# A nanobody against a ribonuclease P protein

The target was the protein component of ribonuclease P from Hoyosella, an enzyme that matures transfer RNA. The site centred on its C-terminal helix and tail, and the binder was a nanobody. All structures and outcomes came from computational prediction, and none was confirmed by experiment.

Target sequence: MLPPANRIRSHREFTKTVRGGVKVGQRDIVLYILRSDETELARTGGPRFGLIVSKAVGNAVERHRVSRVLRHAISRVCANVDWRADVVVRALPRSRDSSYFEMIHQLERGLSRADVLAGAR

Starting nanobody: QVQLVESGGGSVQAGGSLRLSCAASGYTISDLTIAWFRQAPGKGDERVAVITARLSITNYADSVKGRFTISQDNAKNTVYLQMNSLKPEDTALYYCASRVPGGRGGKYPNWGQGTQVTVSS

Backbone model:
Amino acid sequence: MLPPANRIRSHREFTKTVRGGVKVGQRDIVLYILRSDETELARTGGPRFGLIVSKAVGNAVERHRVSRVLRHAISRVCANVDWRADVVVRALPRSRDSSYFEMIHQLERGLSRADVLAGAR
Amino acid sequence: QVQLVESGGGSVQAGGSLRLSCAASGYTISDLTIAWFRQAPGKGDERVAVITARLSITNYADSVKGRFTISQDNAKNTVYLQMNSLKPEDTALYYCASRVPGGRGGKYPNWGQGTQVTVSS
Repeated sequence: MLPPANRIRSHREFTKTVRGGVKVGQRDIVLYILRSDETELARTGGPRFGLIVSKAVGNAVERHRVSRVLRHAISRVCANVDWRADVVVRALPRSRDSSYFEMIHQLERGLSRADVLAGAR
Repeated sequence: QVQLVESGGGSVQAGGSLRLSCAASGYTISDLTIAWFRQAPGKGDERVAVITARLSITNYADSVKGRFTISQDNAKNTVYLQMNSLKPEDTALYYCASRVPGGRGGKYPNWGQGTQVTVSS
């Protein structure tokens, strides 16, 4: 499970990430990645994550499973994410059938796509 | 601390090919994002190619797309830039640079010394 410092804390921050972040799609999830300006030095504790698992994914049992699988997969990849990034992960309906390892792969691929698009010198 | 050593530069006629090498030590390249930059006289740096080696996810500048290919050899801990159909405007000092994926806001803290590529008409 992610420690509190690695969770998006407020609805405002969550909305800011979805509306202003870079959108990167995968088979079963969509990522929204928003990097803080380097001048935001008060921020500590590493990257922050939020989840969107809507009723489109399935019933309450299915959504709980998808949320749990995603949280575990996110904790696995957390160290490879920019410490200033906020990442919202939206589960698509197909995520109902995704394995833990498929989620790790898609998170890594999506984060890597965002990473190679970022940065100049 | 990552150390990067470029090689493979030289002089070639327009239409020719060269392969640049970036040998890394201090880290396994599968843990890095590695990019090739070039600096032509009187111009700023241009990132021409980048690879996140773990998943072989790449990106290219429009100016080299279709002509240059970035690749890796994990056994040799080396990243390559294959440069085909070279043009005089490709003349530049070529540098490889590395960063940890997602780190430092997309900036590259580690740079090689560079290798000169000269393309004559």

Numbering ran sequentially along each chain, without an antibody scheme. Each trial mutated the running best nanobody and was compared with it.

## CDR2 and the target helix

Trial 1, L55F/P101I, left predicted binding essentially unchanged. In CDR2, Phe55 kept leucine's contacts with target Glu108 and Arg109 and added His105 and Ser112. In CDR3, Ile101 reached target Ser112, whereas proline had grazed Asn80 and Asp115. The extra contact brought no clear benefit, and the starting design stayed.

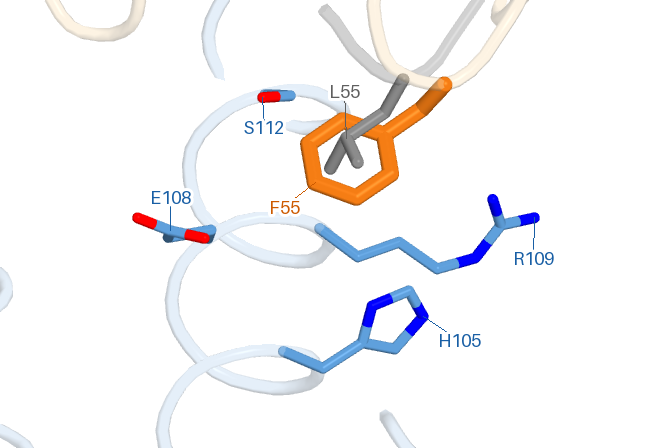
L55F, with the old side chain in gray, the new in orange, and target His105, Glu108, Arg109 and Ser112 in blue. Here and below, any dashes link polar atoms that lie close in one sampled model; only those that persist from model to model count as bonds in the text.

With I57L/G102N, trial 2, the modelled interaction got weaker. Binder Ile57 had lain against target Arg109, Ser112, Arg113 and Val116, while the backbone of CDR3 Gly102 had hydrogen-bonded to Asp115. The variant had no reliable pose, so neither mutation could be singled out.

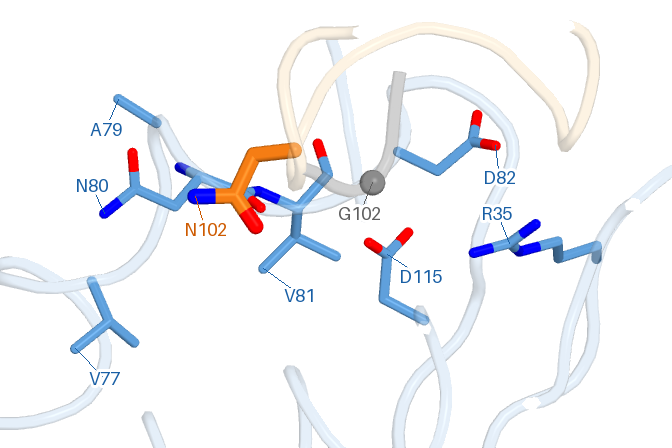
G102N overlaid on the earlier pose, near target Asn80, Val81, Asp82 and Asp115.

Trial 3, I57W/G105S, was predicted to diminish binding, and its placement was uncertain. CDR3 Gly105 had only brushed target Arg35 and Asp82. Tryptophan may have been too bulky for isoleucine's place on the helix.

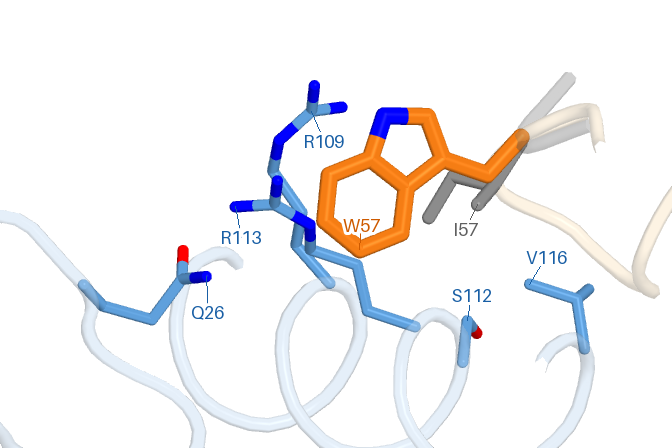
I57W overlaid on the earlier pose, near target Arg109, Ser112, Arg113 and Val116.

Predicted binding was reduced by I57Y/G106M in trial 4. A ring replaced the binder's helix-facing isoleucine, and a long side chain replaced a CDR3 glycine that had skimmed target Arg35, Gly119 and Ala120. Either could have caused crowding, but no dependable pose emerged.

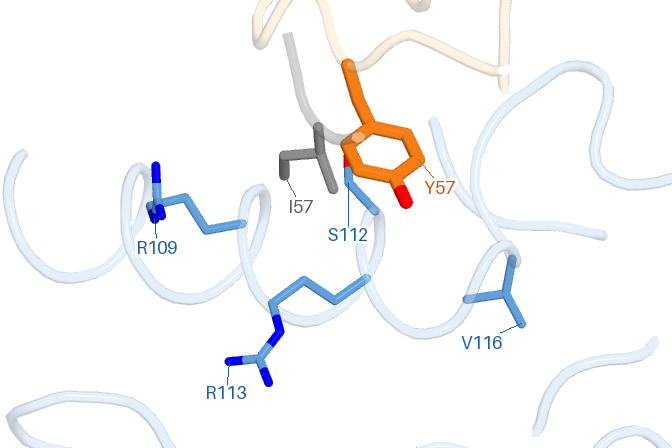
I57Y with target Arg109, Ser112, Arg113 and Val116.

Trial 5, L55R/R104K, was expected to reduce affinity, and the binder could not be placed reliably. CDR3 Arg104 had made only glancing contacts, but binder Leu55 had rested on target Glu108 and Arg109. Positive charge beside Arg109 was perhaps unwelcome. The starting design remained the running best.

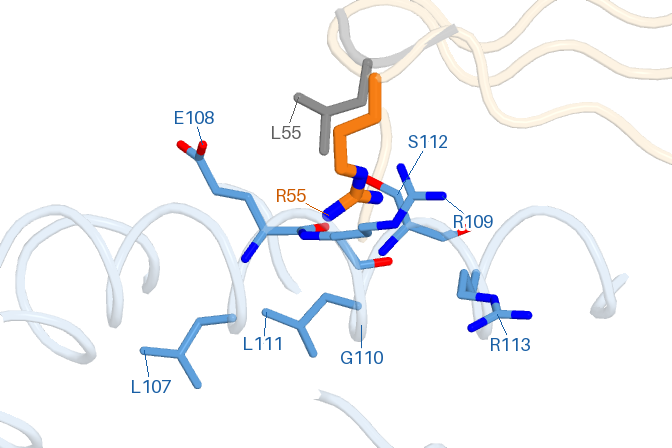
L55R overlaid on the earlier pose, near target Glu108, Arg109 and Ser112.

## CDR3 and the patch beside the helix

Trial 6, G102F/G106T, was predicted to boost binding and became the running best. Binder Phe102 retained glycine's backbone bond to target Asp115, settled against Val81, Trp83, Leu111, Ser112 and Asp115, and formed backbone hydrogen bonds with Asp82 and Trp83. Binder Thr106 pressed against target Arg35 and Ala118, although framework Trp111 lost contact with Arg121. Covering a largely hydrophobic patch plausibly helped, but the two mutations were not separated.

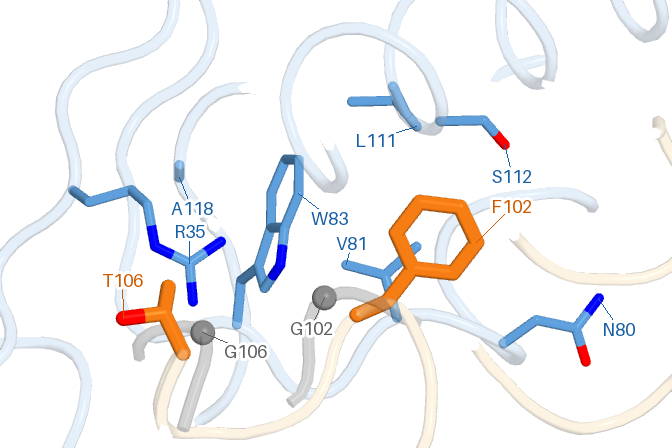
G102F/G106T with target Arg35, Val81, Trp83, Leu111 and Ala118.

The modelled interaction got much weaker with R54G/I57M in trial 7, leaving no trustworthy pose. Glycine could not preserve the salt bridge from CDR2 Arg54 to target Glu108, and flexible methionine may have fitted the helix less snugly than isoleucine.

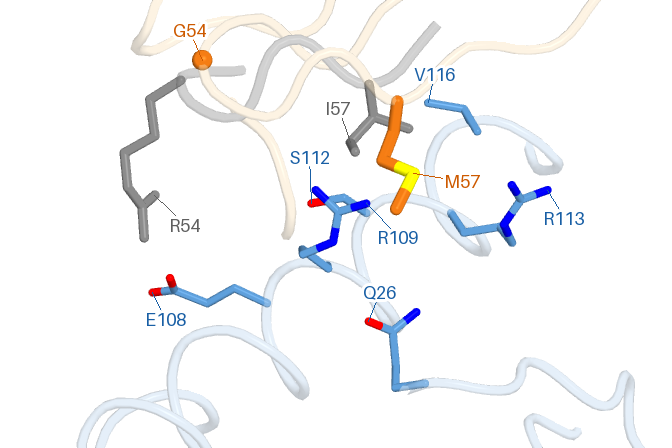
R54G/I57M with target Glu108, Arg109, Ser112, Arg113 and Val116.

Trial 8, V50Y/R54K/F102D, sharply reduced predicted binding. It enlarged a CDR2 valine touching target Val116, shortened the partner of Glu108, and swapped the Phe102 ring for a carboxylate. The pose was unresolved, but negative charge on a hydrophobic patch near target Asp82 and Asp115 was a likely liability.

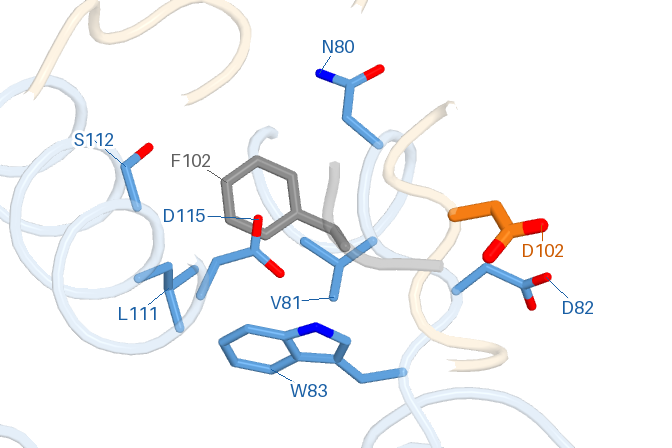
F102D overlaid on the earlier pose, near target Val81, Asp82, Trp83, Leu111 and Asp115.

T52V/R54S/F102M, trial 9, was expected to reduce affinity. In CDR2, Val52 added target Ser112 to threonine's contact with Val116, but Ser54 gave up the Glu108 salt bridge. Binder Met102 still covered target Val81, Trp83 and Leu111, yet lost Ser112, Asp115 and some backbone bonding. These losses apparently outweighed the added packing.

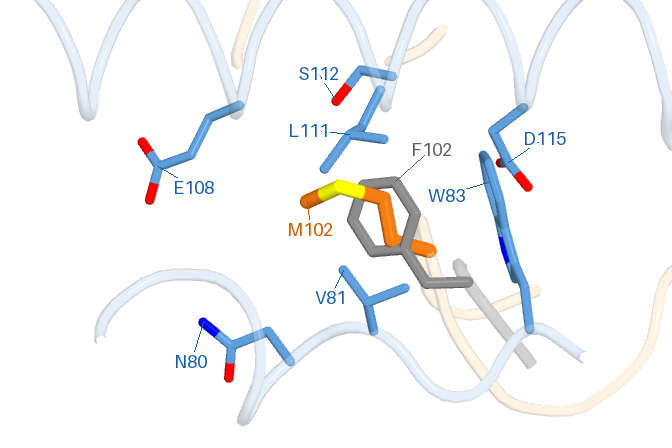
F102M with target Val81, Trp83, Leu111, Ser112 and Asp115.

In trial 10, R99L/Y108E was predicted to diminish binding greatly, and no reliable complex was obtained. CDR3 Arg99 had held target Asp115 through a salt bridge and a bond to its backbone, neither available to a leucine side chain. Binder Tyr108 had merely grazed target Gly119, making the arginine's loss the likelier cause. The trial 6 design stayed.

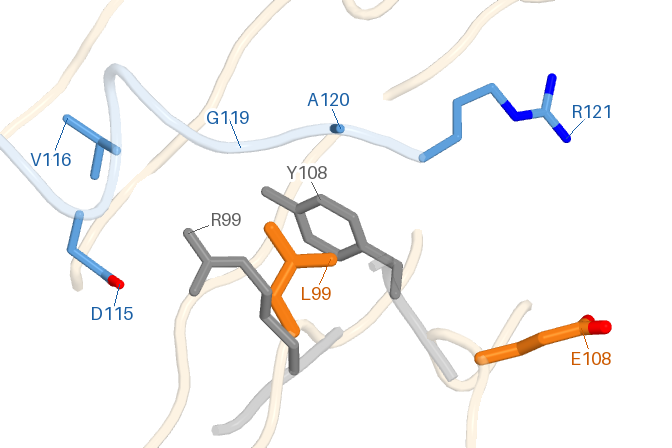
R99L/Y108E overlaid on the earlier pose, near target Asp115, Val116, Gly119 and Ala120.

## The helix end and the tail

Predicted binding was improved by G103S in trial 11, and it was carried forward. This CDR3 position kept its backbone bond to target Arg35, and the contact changes lay elsewhere. Binder Tyr108 gained a backbone bond with target Ala120, Arg104 bonded to the Gly45 backbone, and Trp111 regained Arg121. Meanwhile, binder Ile57 lost target Val116 and Arg99 lost its bond to the Asp115 backbone. Serine, less flexible than glycine, may have favored a better loop shape.

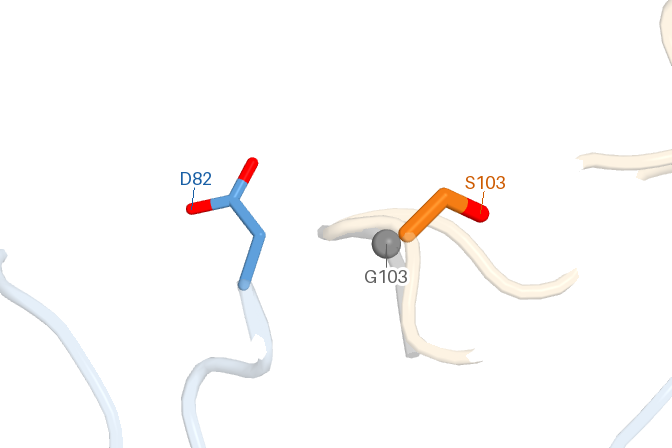
G103S with target Asp82.

Trial 12, I57H/R99Y, made the modelled interaction much weaker, with no credible pose. Histidine put a polar ring where binder Ile57 had met target Arg109, Ser112 and Arg113, and tyrosine removed the charge paired with Asp115. Either could have been responsible.

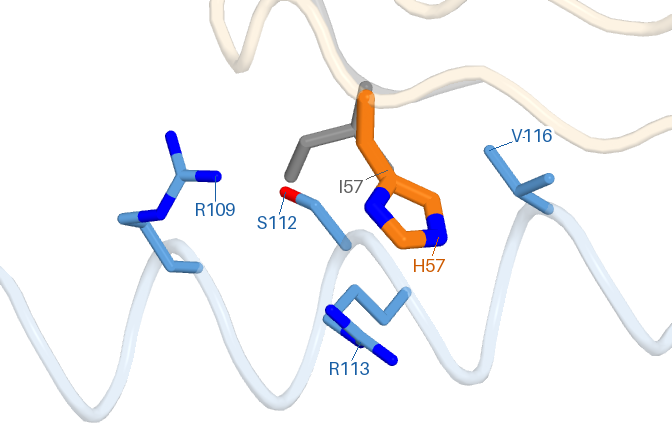
I57H overlaid on the earlier pose, near target Arg109, Ser112, Arg113 and Val116.

T33I/T106V, trial 13, was expected to enhance affinity and became the running best. In CDR1, Ile33 lay against target Asp115, which threonine by then scarcely reached. Binder Val106 preserved threonine's contacts with target Arg35 and Ala118 and its backbone bond with Ala120, suggesting that the hydroxyl was dispensable. Binder Asn59 also reached target Leu117, while Arg99 recovered its bond to the Asp115 backbone and no longer sat close to the like-charged Arg35.

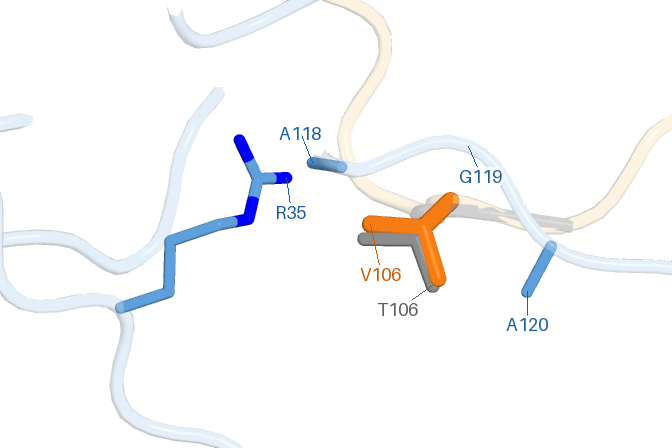
T106V with target Arg35, Ala118, Gly119 and Ala120.

## The helix face and its flanks

In trial 14, I57H strongly reduced predicted binding and gave no dependable pose. Here the mutation stood alone, so replacing the binder isoleucine that faced target Arg109, Ser112 and Arg113 was enough to cause the loss. A flat, polar ring apparently suited that surface poorly.

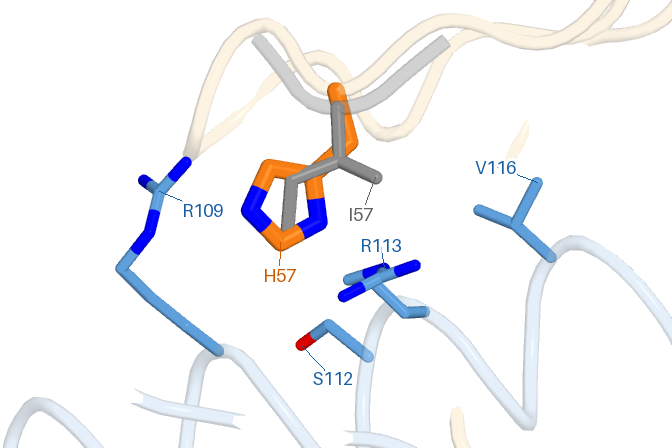
I57H overlaid on the earlier pose, beside target Arg109, Ser112, Arg113 and Val116.

Trial 15, T52N/A53V/I57V, was predicted to boost binding and was carried forward. Binder Asn52 traded packing on target Val116 for a hydrogen bond to Ser112, while position 53 still made no lasting contact. Binder Val57 kept isoleucine's contacts and restored the one with target Val116. Binder Leu55 also gained a backbone bond to target Arg109 and framework Arg47 leaned on Leu117, although some packing on Arg121 was lost. The smaller valine perhaps let CDR2 sit closer, but no mutation was isolated.

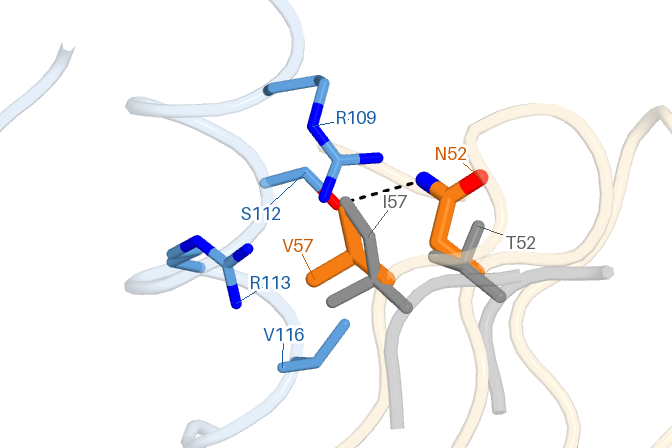
T52N/I57V with target Arg109, Ser112, Arg113 and Val116.

With R54Y/V57Y in trial 16, the modelled interaction got far weaker. Binder Tyr54 lost the salt bridge to target Glu108, and Tyr57, though larger than valine, only brushed Arg113 and Val116. Binder Asn52 and Leu55 lost contacts too, suggesting that CDR2 had been displaced. Extra packing on the target's tail did not compensate.

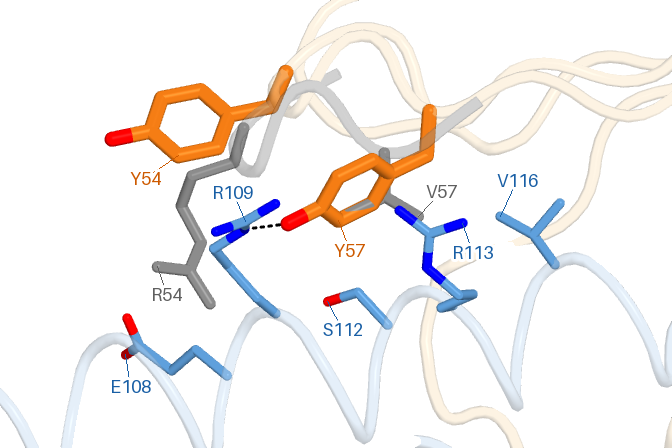
R54Y/V57Y with target Glu108, Arg109, Ser112, Arg113 and Val116.

Trial 17, F102N/Y108R, was expected to reduce affinity severely, and the pose became uncertain. Small, polar asparagine probably could not cover target Val81, Trp83 and Leu111 as phenylalanine had. Binder Tyr108 had rested on target Gly119 and bonded with the Ala120 backbone, so its replacement may also have mattered.

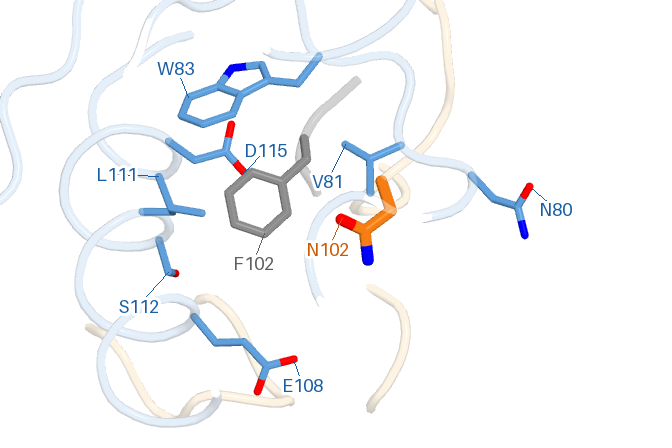
F102N overlaid on the earlier pose, near target Val81, Trp83, Leu111 and Asp115.

## The whole interface

The overall best was the trial 15 design, carrying T33I/T52N/A53V/I57V/G102F/G103S/G106V. Its interface was modelled with confidence, and its predicted binding was greatly improved over the start.

Final nanobody: QVQLVESGGGSVQAGGSLRLSCAASGYTISDLIIAWFRQAPGKGDERVAVINVRLSVTNYADSVKGRFTISQDNAKNTVYLQMNSLKPEDTALYYCASRVPFSRGVKYPNWGQGTQVTVSS

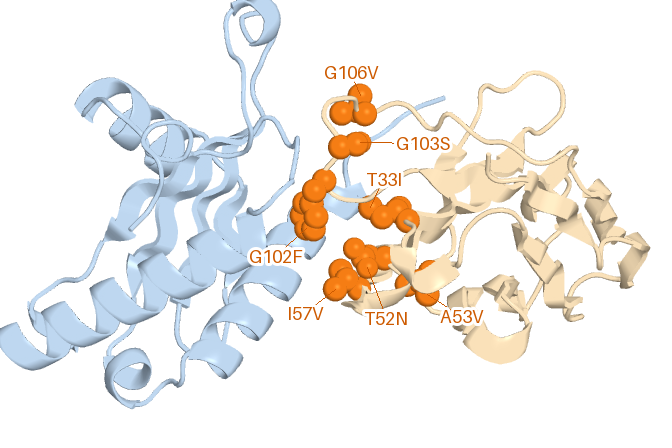
The final complex, with the target pale blue, the binder pale orange, and side chains differing from the start as orange spheres.

On the target helix, the predictions favored a compact, beta-branched side chain at binder position 57, with Asn52 bonding to target Ser112 and Leu55 resting on Glu108. They favored arginines at binder positions 54 and 99, paired with target Glu108 and Asp115, although neither was tested alone.

Beside the helix, they favored phenylalanine at binder position 102 over target Val81, Trp83 and Leu111, followed by serine at 103. Along the target's tail, the preferred design used Val106 and Tyr108 for packing and backbone bonds, while framework Arg47 bonded to the tail's backbone and Asp45 paired with target Arg121.

The predictions argued against rings, leucine or methionine at binder position 57, asparagine or aspartate at 102, and replacing Arg54 or Arg99. Among these, only histidine at 57 was shown to reduce predicted binding by itself.